User: The target is a TGS domain-containing protein from Desulfuromonadia: MQVRVKLVGVFKIDRFRQEMCDYPEGITVMEVARQLGLSEKILGIALINGVHSGFDSILQDGDDLTLMPILEGG

The starting binder is an antibody Fv: VH: EVQLVESGGGLVQPGGSLRLSCSASGFTFKYNFLHWVRQVPGKGLVWISFTSPNGNRIAYADSVRGRFIISRDNAKNTLYLEMNNLRGEDTAVYYCARYDDGEHDWGQGTLVTVSS VL: DIQLTQSPDSLAVSLGERATINCKSSQSLLDEEVKKNLLNWYQQRPGQPPRLLIHWASDLASGVPDRFSGSGFGTDFTLTITSLQAEDVAIYYCQQRLDRPRTFGQGTKLEIK

Folding the sequences together gives this model.
């Protein structure tokens, strides 16, 4: 299935800003993050189609997924 | 306990080839970027290459591009560096590393000496 | 490529005293999206691989004593070691992660005076 993945901040480094990615049906947000090699220690926010979602959420074909690190505003 | 163990270093003549291996344990290898970094004895650290978790993104330092090939075998939890057309300036300790934001583990290194 | 220049190249500090190591970048290391400077500090003791001390310029890595601290912004960064101990004898490196290739400073050798 196809998911549009957007990576914010440090997550895009050595990766991409936005790509269409192929994943097995039933994949969770956490597993996508793991396959991208994102550090679980700094995983902050996941948005599915613009809506704040848990990392245990299951992705659907055509979803827009945004992954953001922990935001330290100062 | 995270462990990264490099092997395959040794003495080689200029123009020769070596293949380094890095065996990993104690973490989920297939979910991690892996890097090679080298250090000339008595000198500083120089990044060489990385490979992404599934191997689809690879980068090299300009000094080794076209001569070195990074690869990984996720079934064997092993990272490789094939080094071709070696030069004197390639003499260094070669480290295998897992480092990303907040996670850093390094092997003990393997010495490569390029000398006639 | 982003170049990192450390100063001094070496220093000797008495046990219990403060050591200060500087790193200057050829361009800003600030990531505007996360408002963090993407600079790491590493310690390498004789005969050992590098160890992460500080990430994002000022965040202490897990298991690192709080006598180590990092500060700085943009192009200028500082590693400070208070109450220097014998096990702190090492070479210290800064590293940037903002852009490829990831570059290290040339290193700063810290010795006991």
């Amino acid at each position: 299935m196809q998911v549009r993945v957007k990576l914010v901040g440090v997550f895009k480094i050595d990766r991409f800003r936005q790509e269409m990615c192929d994943y097995p049906e039933g994949i969770t947000v956490m597993e996508v993050a793991r396959q991208l090699g994102l550090s679980e220690k700094i995983l902050g926010i996941a948005l599915i189609n613009g809506v704040h979602s848990g990392f245990d959420s299951i992705l659907q074909d055509g979803d827009d997924l945004t992954l953001m690190p922990i935001l330290e505003g100062g | 306990e995270v462990q990264l163990v490099e092997s395959g270093g040794g003495l080689v003549q200029p123009g020769g080839s070596l293949r380094l291996s890095c065996s990993a344990s104690g973490f989920t290898f297939k979910y991690n970027f892996l890097h090679w970094v080298r250090q000339v004895p008595g000198k500083g650290l120089v990044w060489i290459s990385f490979t992404s978790p599934n191997g689809n993104r690879i980068a090299y330092a300009d000094s080794v591009r076209g001569r070195f090939i990074i690869s990984r075998d996720n079934a064997k939890n092993t990272l490789y560096l094939e080094m071709n057309n070696l030069r004197g300036e390639d003499t260094a300790v070669y480290y295998c590393a897992r480092y990303d934001d907040g996670e850093h583990d390094w092997g003990q290194g393997t010495l490569v000496t390029v000398s006639s | 490529d982003i170049q990192l220049t450390q100063s001094p190249d070496s220093l000797a500090v008495s046990l219990g005293e403060r050591a200060t190591i500087n790193c200057k970048s050829s361009q800003s290391l600030l990531d505007e999206e996360v408002k963090k400077n993407l600079l790491n500090w590493y310690q390498q003791r004789p005969g050992q691989p590098p160890r992460l001390l500080i990430h994002w310029a000022s965040d202490l890595a897990s298991g690192v004593p709080d006598r180590f601290s990092g500060s700085g912004f943009g192009t200028d960064f500082t590693l400070t070691i208070t109450s220097l101990q014998a096990e702190d004898v090492a070479i210290y490196y800064c590293q940037q992660r903002l852009d490829r290739p990831r570059t290290f400073g040339q290193g700063t050798k810290l010795e006991i005076k």

Where do they meet?

Model: The structures and binding effects described here are computed predictions, not experimental results. Numbering runs sequentially along each chain, without an antibody scheme.

The site mixes charged target residues (K12, D14, R15, E19, E31, K41) with hydrophobic ones (V10, I13, I42, L71). The heavy chain covers target R15, E19 and much of the stretch from E31 to I42. The light chain lies over target G9 to I13 and reaches L71. Both chains meet target D14.

User: Heavy G102 has no stable contact. Light E33 touches target V8 and G9, hydrogen-bonds to the G9 backbone and forms salt bridges with K12 and R17. Do heavy G102I and light E33D make this a weaker predicted binder?

Model: No, a stronger one is predicted, and this variant becomes the parent for further replacements. Heavy I102 rests against target K41 and I42, while the shorter light D33 keeps only the K12 bridge. Elsewhere, heavy D101 trades target I42 for F11 and a salt bridge with R15, and light R100 loses its bridge to target D14. The added hydrophobic contact plausibly helps, but neither replacement is tested alone.

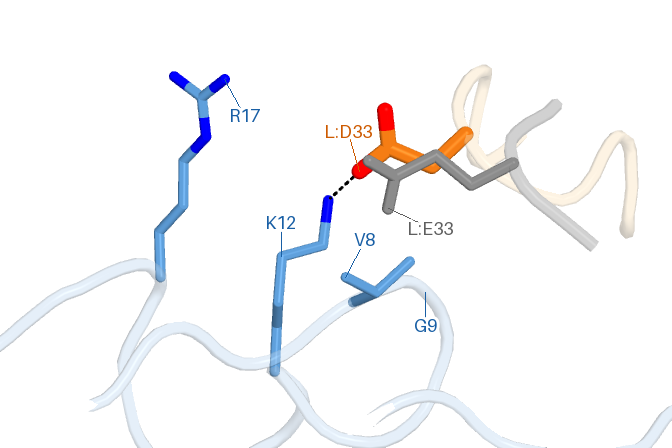
Light E33D beside target V8, G9, K12 and R17, with the old side chain gray, the new one orange and target residues blue. In every panel, a dashed line is a polar contact in that particular model; the discussion ignores those that don't recur across predictions.

User: Heavy R57 hydrogen-bonds to the target R15 backbone and pairs with E19, while heavy I102 touches target K41 and I42. Assume heavy R57Q and I102M are introduced. Is binding predicted to drop?

Model: Yes, it is predicted to drop, so the parent stays. Heavy Q57 only grazes target D14 and E19, and heavy M102 retains just target I42. Losing the arginine's reach and charge is a likely cost, though the methionine may contribute.

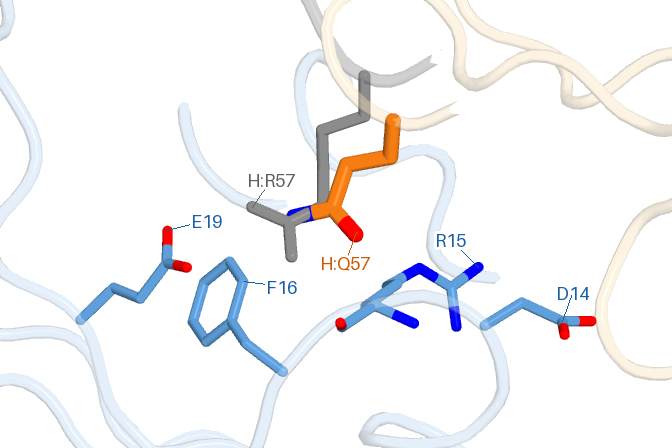
Heavy R57Q with target D14, R15, F16 and E19.

User: Heavy Y31 hydrogen-bonds to target E31 and lies against R34. Is heavy Y31T, together with heavy I102A at the contact with target K41 and I42, likely to hurt the interaction?

Model: Yes, it is predicted to hurt greatly, and the parent is kept. The complex cannot be placed reliably, so the new contacts are unknown. Both side chains shrink, which may remove useful contact surface.

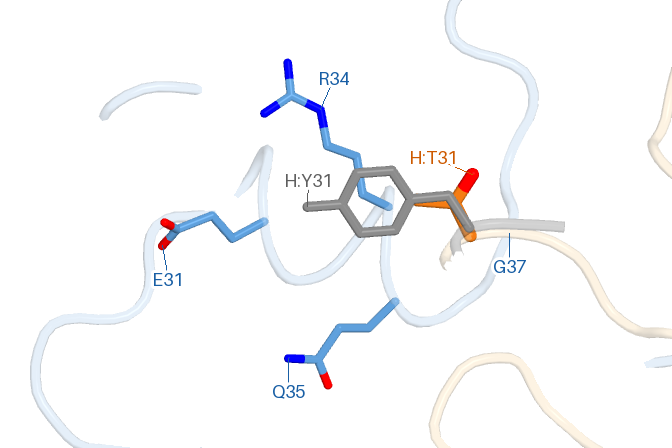
Heavy Y31T with target E31, R34, Q35 and G37.

User: Light D33 pairs with target K12, light R97 now pairs with target D14, and heavy Y31 meets target E31 and R34. Can heavy Y31Q with light D33N and R97W be regarded as beneficial?

Model: No, the combination is predicted to be highly detrimental and is dropped. No trustworthy binding geometry emerges. Neutralizing salt-bridge partners while removing an aromatic ring could explain this, but the effects cannot be separated.

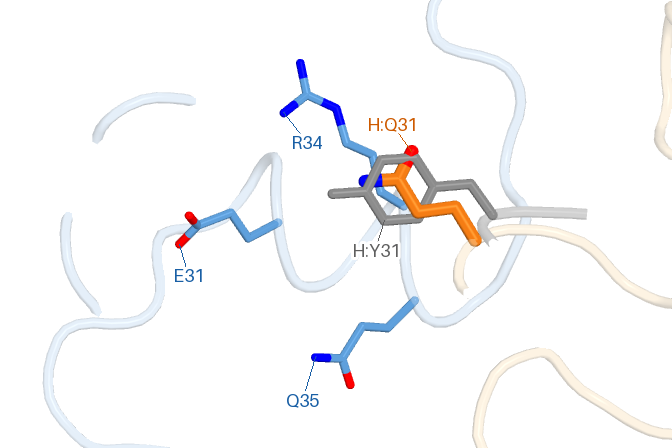
Heavy Y31Q with target E31, R34 and Q35.

User: Heavy I58 makes no lasting target contact. Could heavy I58T weaken the modelled interaction?

Model: Unlikely; it is predicted to stay similar, and the parent is unchanged. Threonine also stays off the target, which probably explains the tolerance.

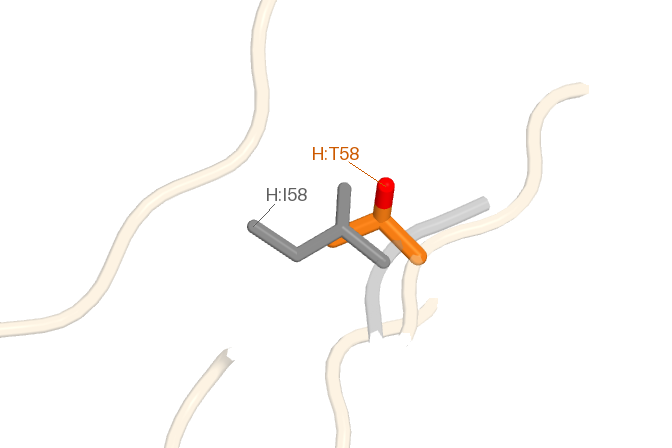
Heavy I58T, with no target residue near enough to draw.

User: Heavy P53 touches target Q35, light V34 touches target G9 and V10, and light L38 touches target I13. Do heavy P53W and light V34Q and L38W make a weaker predicted binder?

Model: Yes, a far weaker one is predicted, so none is retained. The model finds no dependable arrangement. The tryptophans may crowd the interface, and polar glutamine may suit the hydrophobic patch around target V10 poorly.

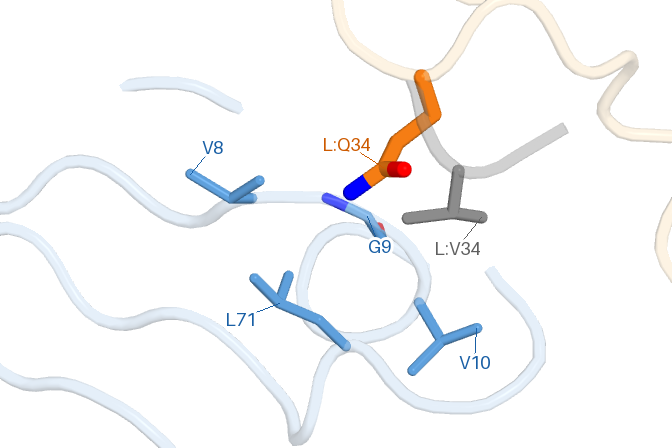
Light V34Q with target V8, G9, V10 and L71.

User: Heavy D101 pairs with target R15, touches F11 and hydrogen-bonds to the S39 backbone. Light D33 pairs with target K12. Assume heavy D101V and light D33E are introduced. Is binding predicted to drop?

Model: Yes, it is predicted to drop sharply, and the parent stands. Heavy V101 shifts to target V10 and I42. Light E33 keeps target K12 and regains V8 and the G9 backbone, while light L38 slides from target I13 to V10. Valine cannot replace the aspartate's polar bonds, a likely penalty, although the light-chain reversal may also matter.

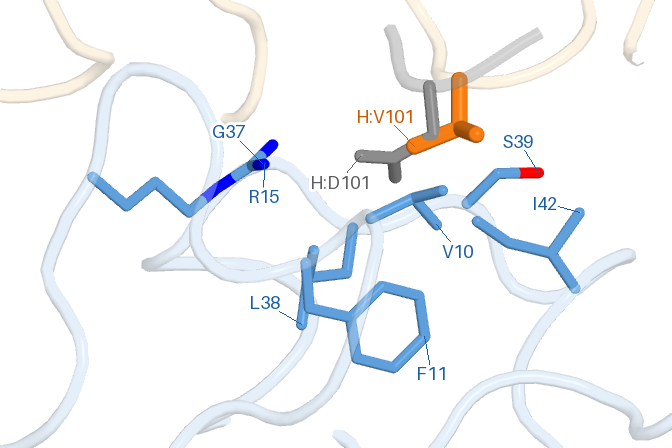
Heavy D101V with target V10, F11, R15, S39 and I42.

User: Heavy Y31 meets target E31 and R34, and heavy I102 meets target K41 and I42. Are heavy Y31E and I102Q likely to hurt?

Model: Yes, the predicted harm is large, and the variant is set aside. Its placement is too uncertain to assign contacts. The new glutamate may be repelled by target E31, and glutamine offers target I42 a less hydrophobic partner.

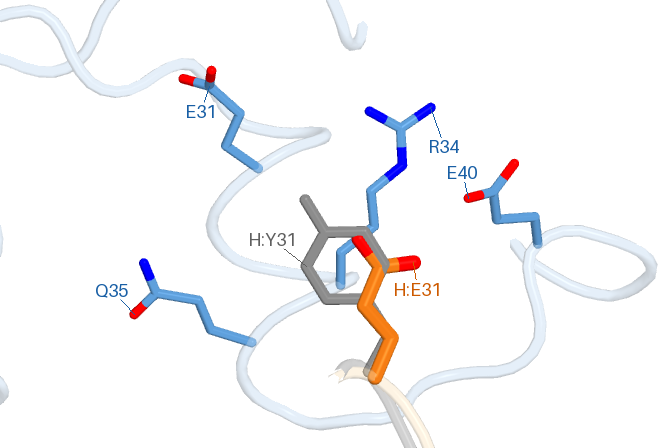
Heavy Y31E with target E31, R34, Q35 and E40.

User: Heavy D101 engages target F11, R15 and S39, and light R97 pairs with target D14. Can heavy D101N with light R97F be regarded as beneficial?

Model: No, the pair is predicted to be detrimental, so the parent remains. Heavy N101 hydrogen-bonds to the target V10 backbone, light F97 leans on target I13, and heavy Y31 loses target E31. The new contacts apparently fail to repay the lost salt bridges.

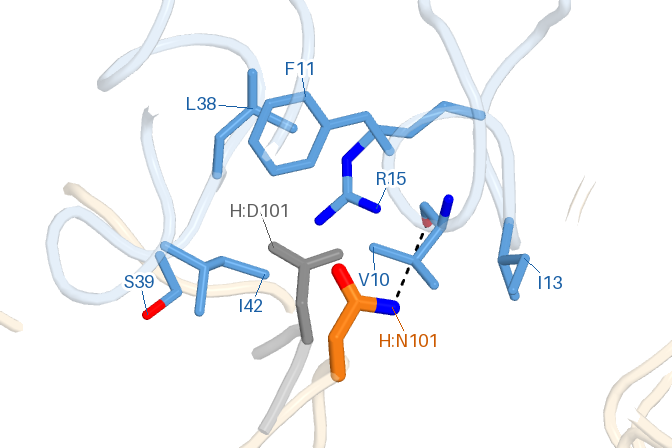
Heavy D101N with target V10, F11, R15 and S39.

User: Light R102 also pairs with target D14. Could light R102L weaken predicted binding when combined with heavy D101N and I102P, at the contacts with target R15 and I42 respectively?

Model: Yes, severe weakening is expected, and none carries forward. No reliable complex is modelled. Charged partners for target D14 and R15 disappear, and proline may distort the heavy CDR3 loop.

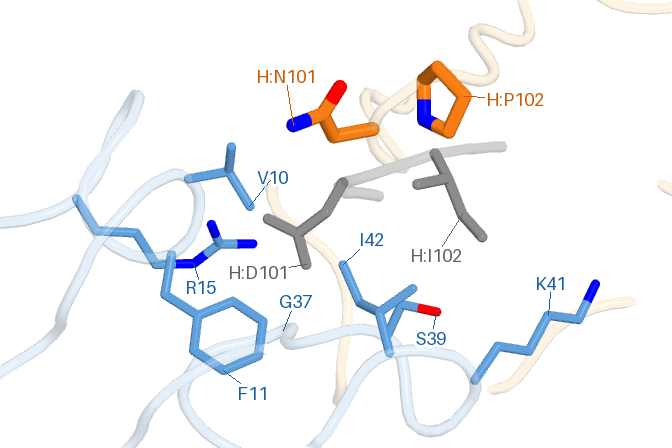
Heavy D101N and I102P with target F11, R15, S39, K41 and I42.

User: Light D31 forms a salt bridge with target K12. Does light D31S make this a weaker predicted binder?

Model: No, a stronger one is predicted, and it becomes the parent. Serine has no persistent target contact, so the contacts do not explain the gain. Perhaps light D33 already satisfies target K12, and another acid nearby costs more in repulsion and lost hydration than it returns.

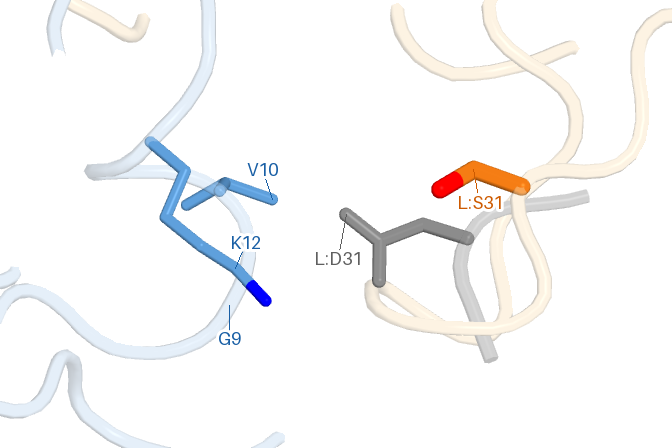
Light D31S with target G9, V10 and K12.

User: Heavy N54 has no regular contact with the target. Assume heavy N54S is introduced. Is binding predicted to drop?

Model: Yes, it is predicted to drop, so asparagine stays. Serine makes no regular contact either, leaving the loss unexplained, though a change in loop shape is possible.

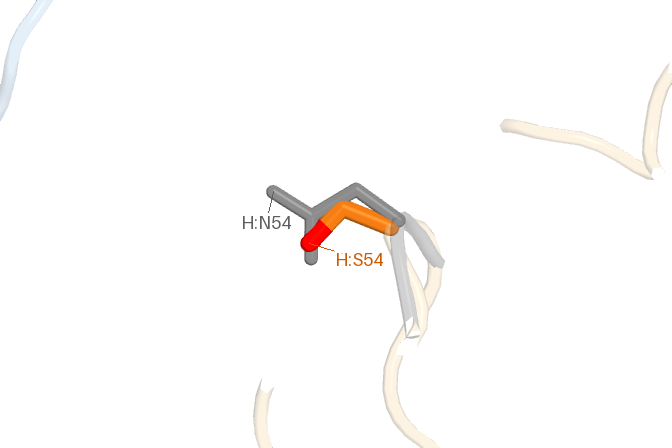
Heavy N54S, with no target residue close enough to show.

User: In this parent, heavy P53 only brushes target Q35, L36 and G37, and light R102 pairs with target D14. Are heavy P53I and light R102Q likely to hurt?

Model: Yes, they are predicted to hurt badly, and neither is kept. Heavy I53 sits against target Q35, light Q102 hydrogen-bonds to target D14, and light W56 picks up target I13. A neutral hydrogen bond may be a poor substitute for this salt bridge, and removing proline may loosen its loop.

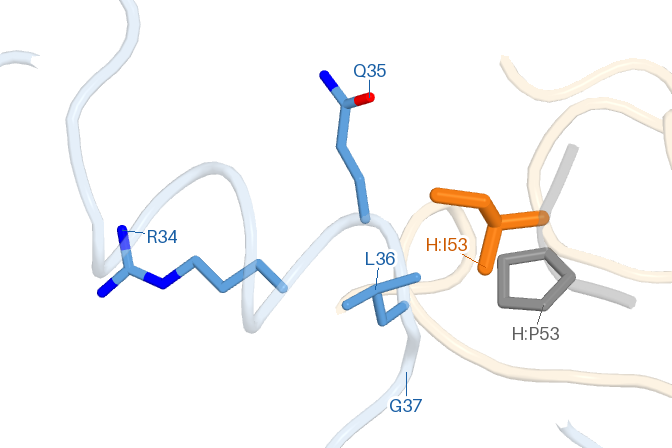
Heavy P53I with target R34, Q35, L36 and G37.

User: Heavy F33 lies against target R15, and light D59 sits near the like-charged target E72. Could heavy F33W with light D59T weaken the modelled interaction?

Model: Unlikely; it is predicted to stay about level, and the parent is retained. Heavy W33 keeps target R15, adds G37 and hydrogen-bonds to the L36 backbone. Light T59 has no stable contact, and light W56 gains target L71. These seemingly useful changes bring no net benefit, for reasons the contacts do not reveal.

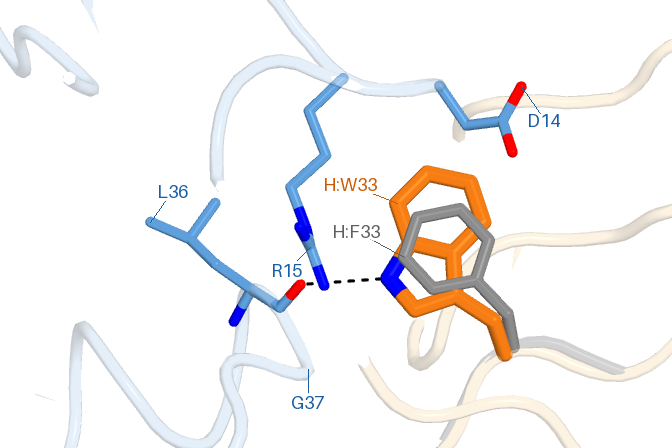
Heavy F33W with target D14, R15, L36 and G37.

User: Heavy Y31 hydrogen-bonds to target E31 and touches R34 and Q35, while heavy D100 touches target S39. Can heavy Y31F with D100Y be regarded as beneficial?

Model: No, the pair is predicted to be strongly detrimental and is discarded. Heavy F31 keeps only target R34, heavy Y100 contacts target L38 and S39, and light W56 gains target L71. Losing the hydroxyl that bonds to target E31 may be costly, as may the bulk at heavy position 100.

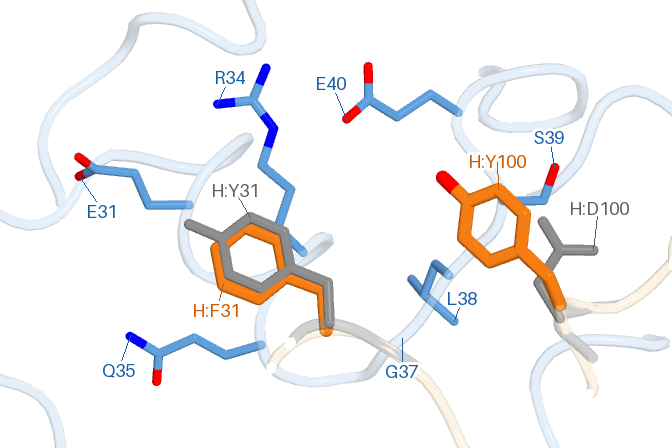
Heavy Y31F and D100Y with target E31, R34, Q35, L38 and S39.

User: Heavy L34 has no stable contact, heavy D100 touches target S39, and light R100 only skims target D14. Do heavy L34M and D100N with light R100Y make a weaker predicted binder?

Model: No, a stronger one is predicted, and this becomes the parent. Heavy N100 hydrogen-bonds to the target G37 backbone and light Y100 to target D14, while heavy M34 stays off the target. Heavy E103 exchanges its salt bridge with target K41 for a hydrogen bond to S39. Better-placed hydrogen bonds are a plausible reason, but no single replacement can be credited.

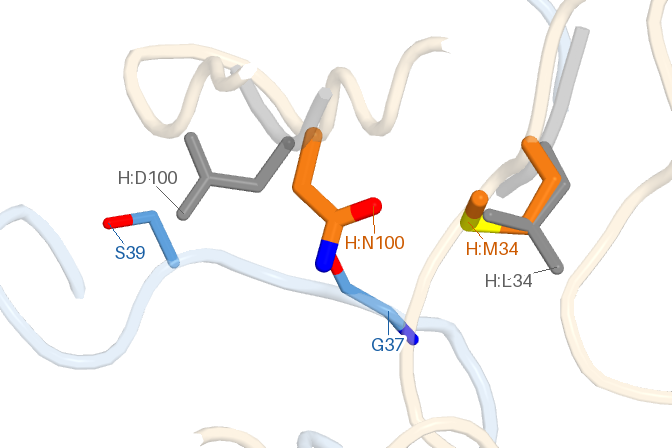
Heavy D100N and L34M with target G37 and S39.

User: Which design is best overall?

Model: The one carrying heavy L34M, D100N and G102I with light D31S, E33D and R100Y. It is predicted to bind far better than the start, with a confidently modelled interface.

Its sequence is: VH: EVQLVESGGGLVQPGGSLRLSCSASGFTFKYNFMHWVRQVPGKGLVWISFTSPNGNRIAYADSVRGRFIISRDNAKNTLYLEMNNLRGEDTAVYYCARYNDIEHDWGQGTLVTVSS VL: DIQLTQSPDSLAVSLGERATINCKSSQSLLSEDVKKNLLNWYQQRPGQPPRLLIHWASDLASGVPDRFSGSGFGTDFTLTITSLQAEDVAIYYCQQRLDYPRTFGQGTKLEIK

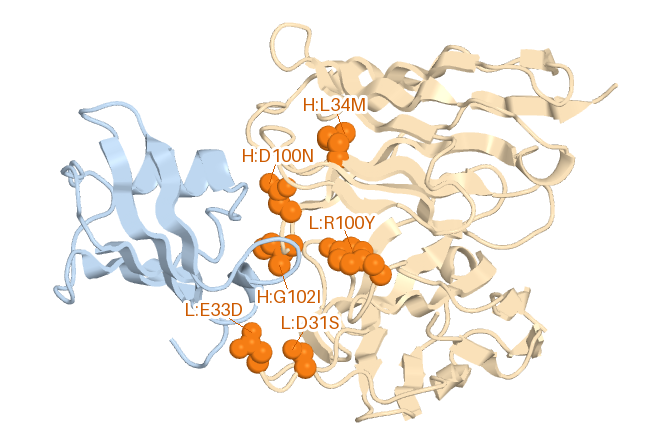
The whole final complex, with the target pale blue, the binder pale orange and side chains that differ from the start as orange spheres.

User: What does this target want from a binder?

Model: The predictions favor specific charge pairs: light R97 and R102 for target D14, heavy D101 for target R15, heavy R57 for target E19, and light D33 for target K12. They also favor neutral hydrogen-bond donors, with heavy Y31 at target E31, heavy N100 at the target G37 backbone and light Y100 at target D14.

Hydrophobic side chains complete the modelled fit. Heavy I102 covers target K41 and I42, heavy F33 and F50 flank target D14, and light V34, L38 and W56 cover the target patch of V10, I13 and L71.

The predictions argue against neutralizing those charge pairs, replacing heavy Y31, P53 or N54, or making heavy I102 small or polar, although most of that evidence comes from combined replacements. They also caution against pursuing contacts for their own sake: the variant with heavy W33 adds some without benefit, while light D31S gives up a salt bridge and improves predicted binding.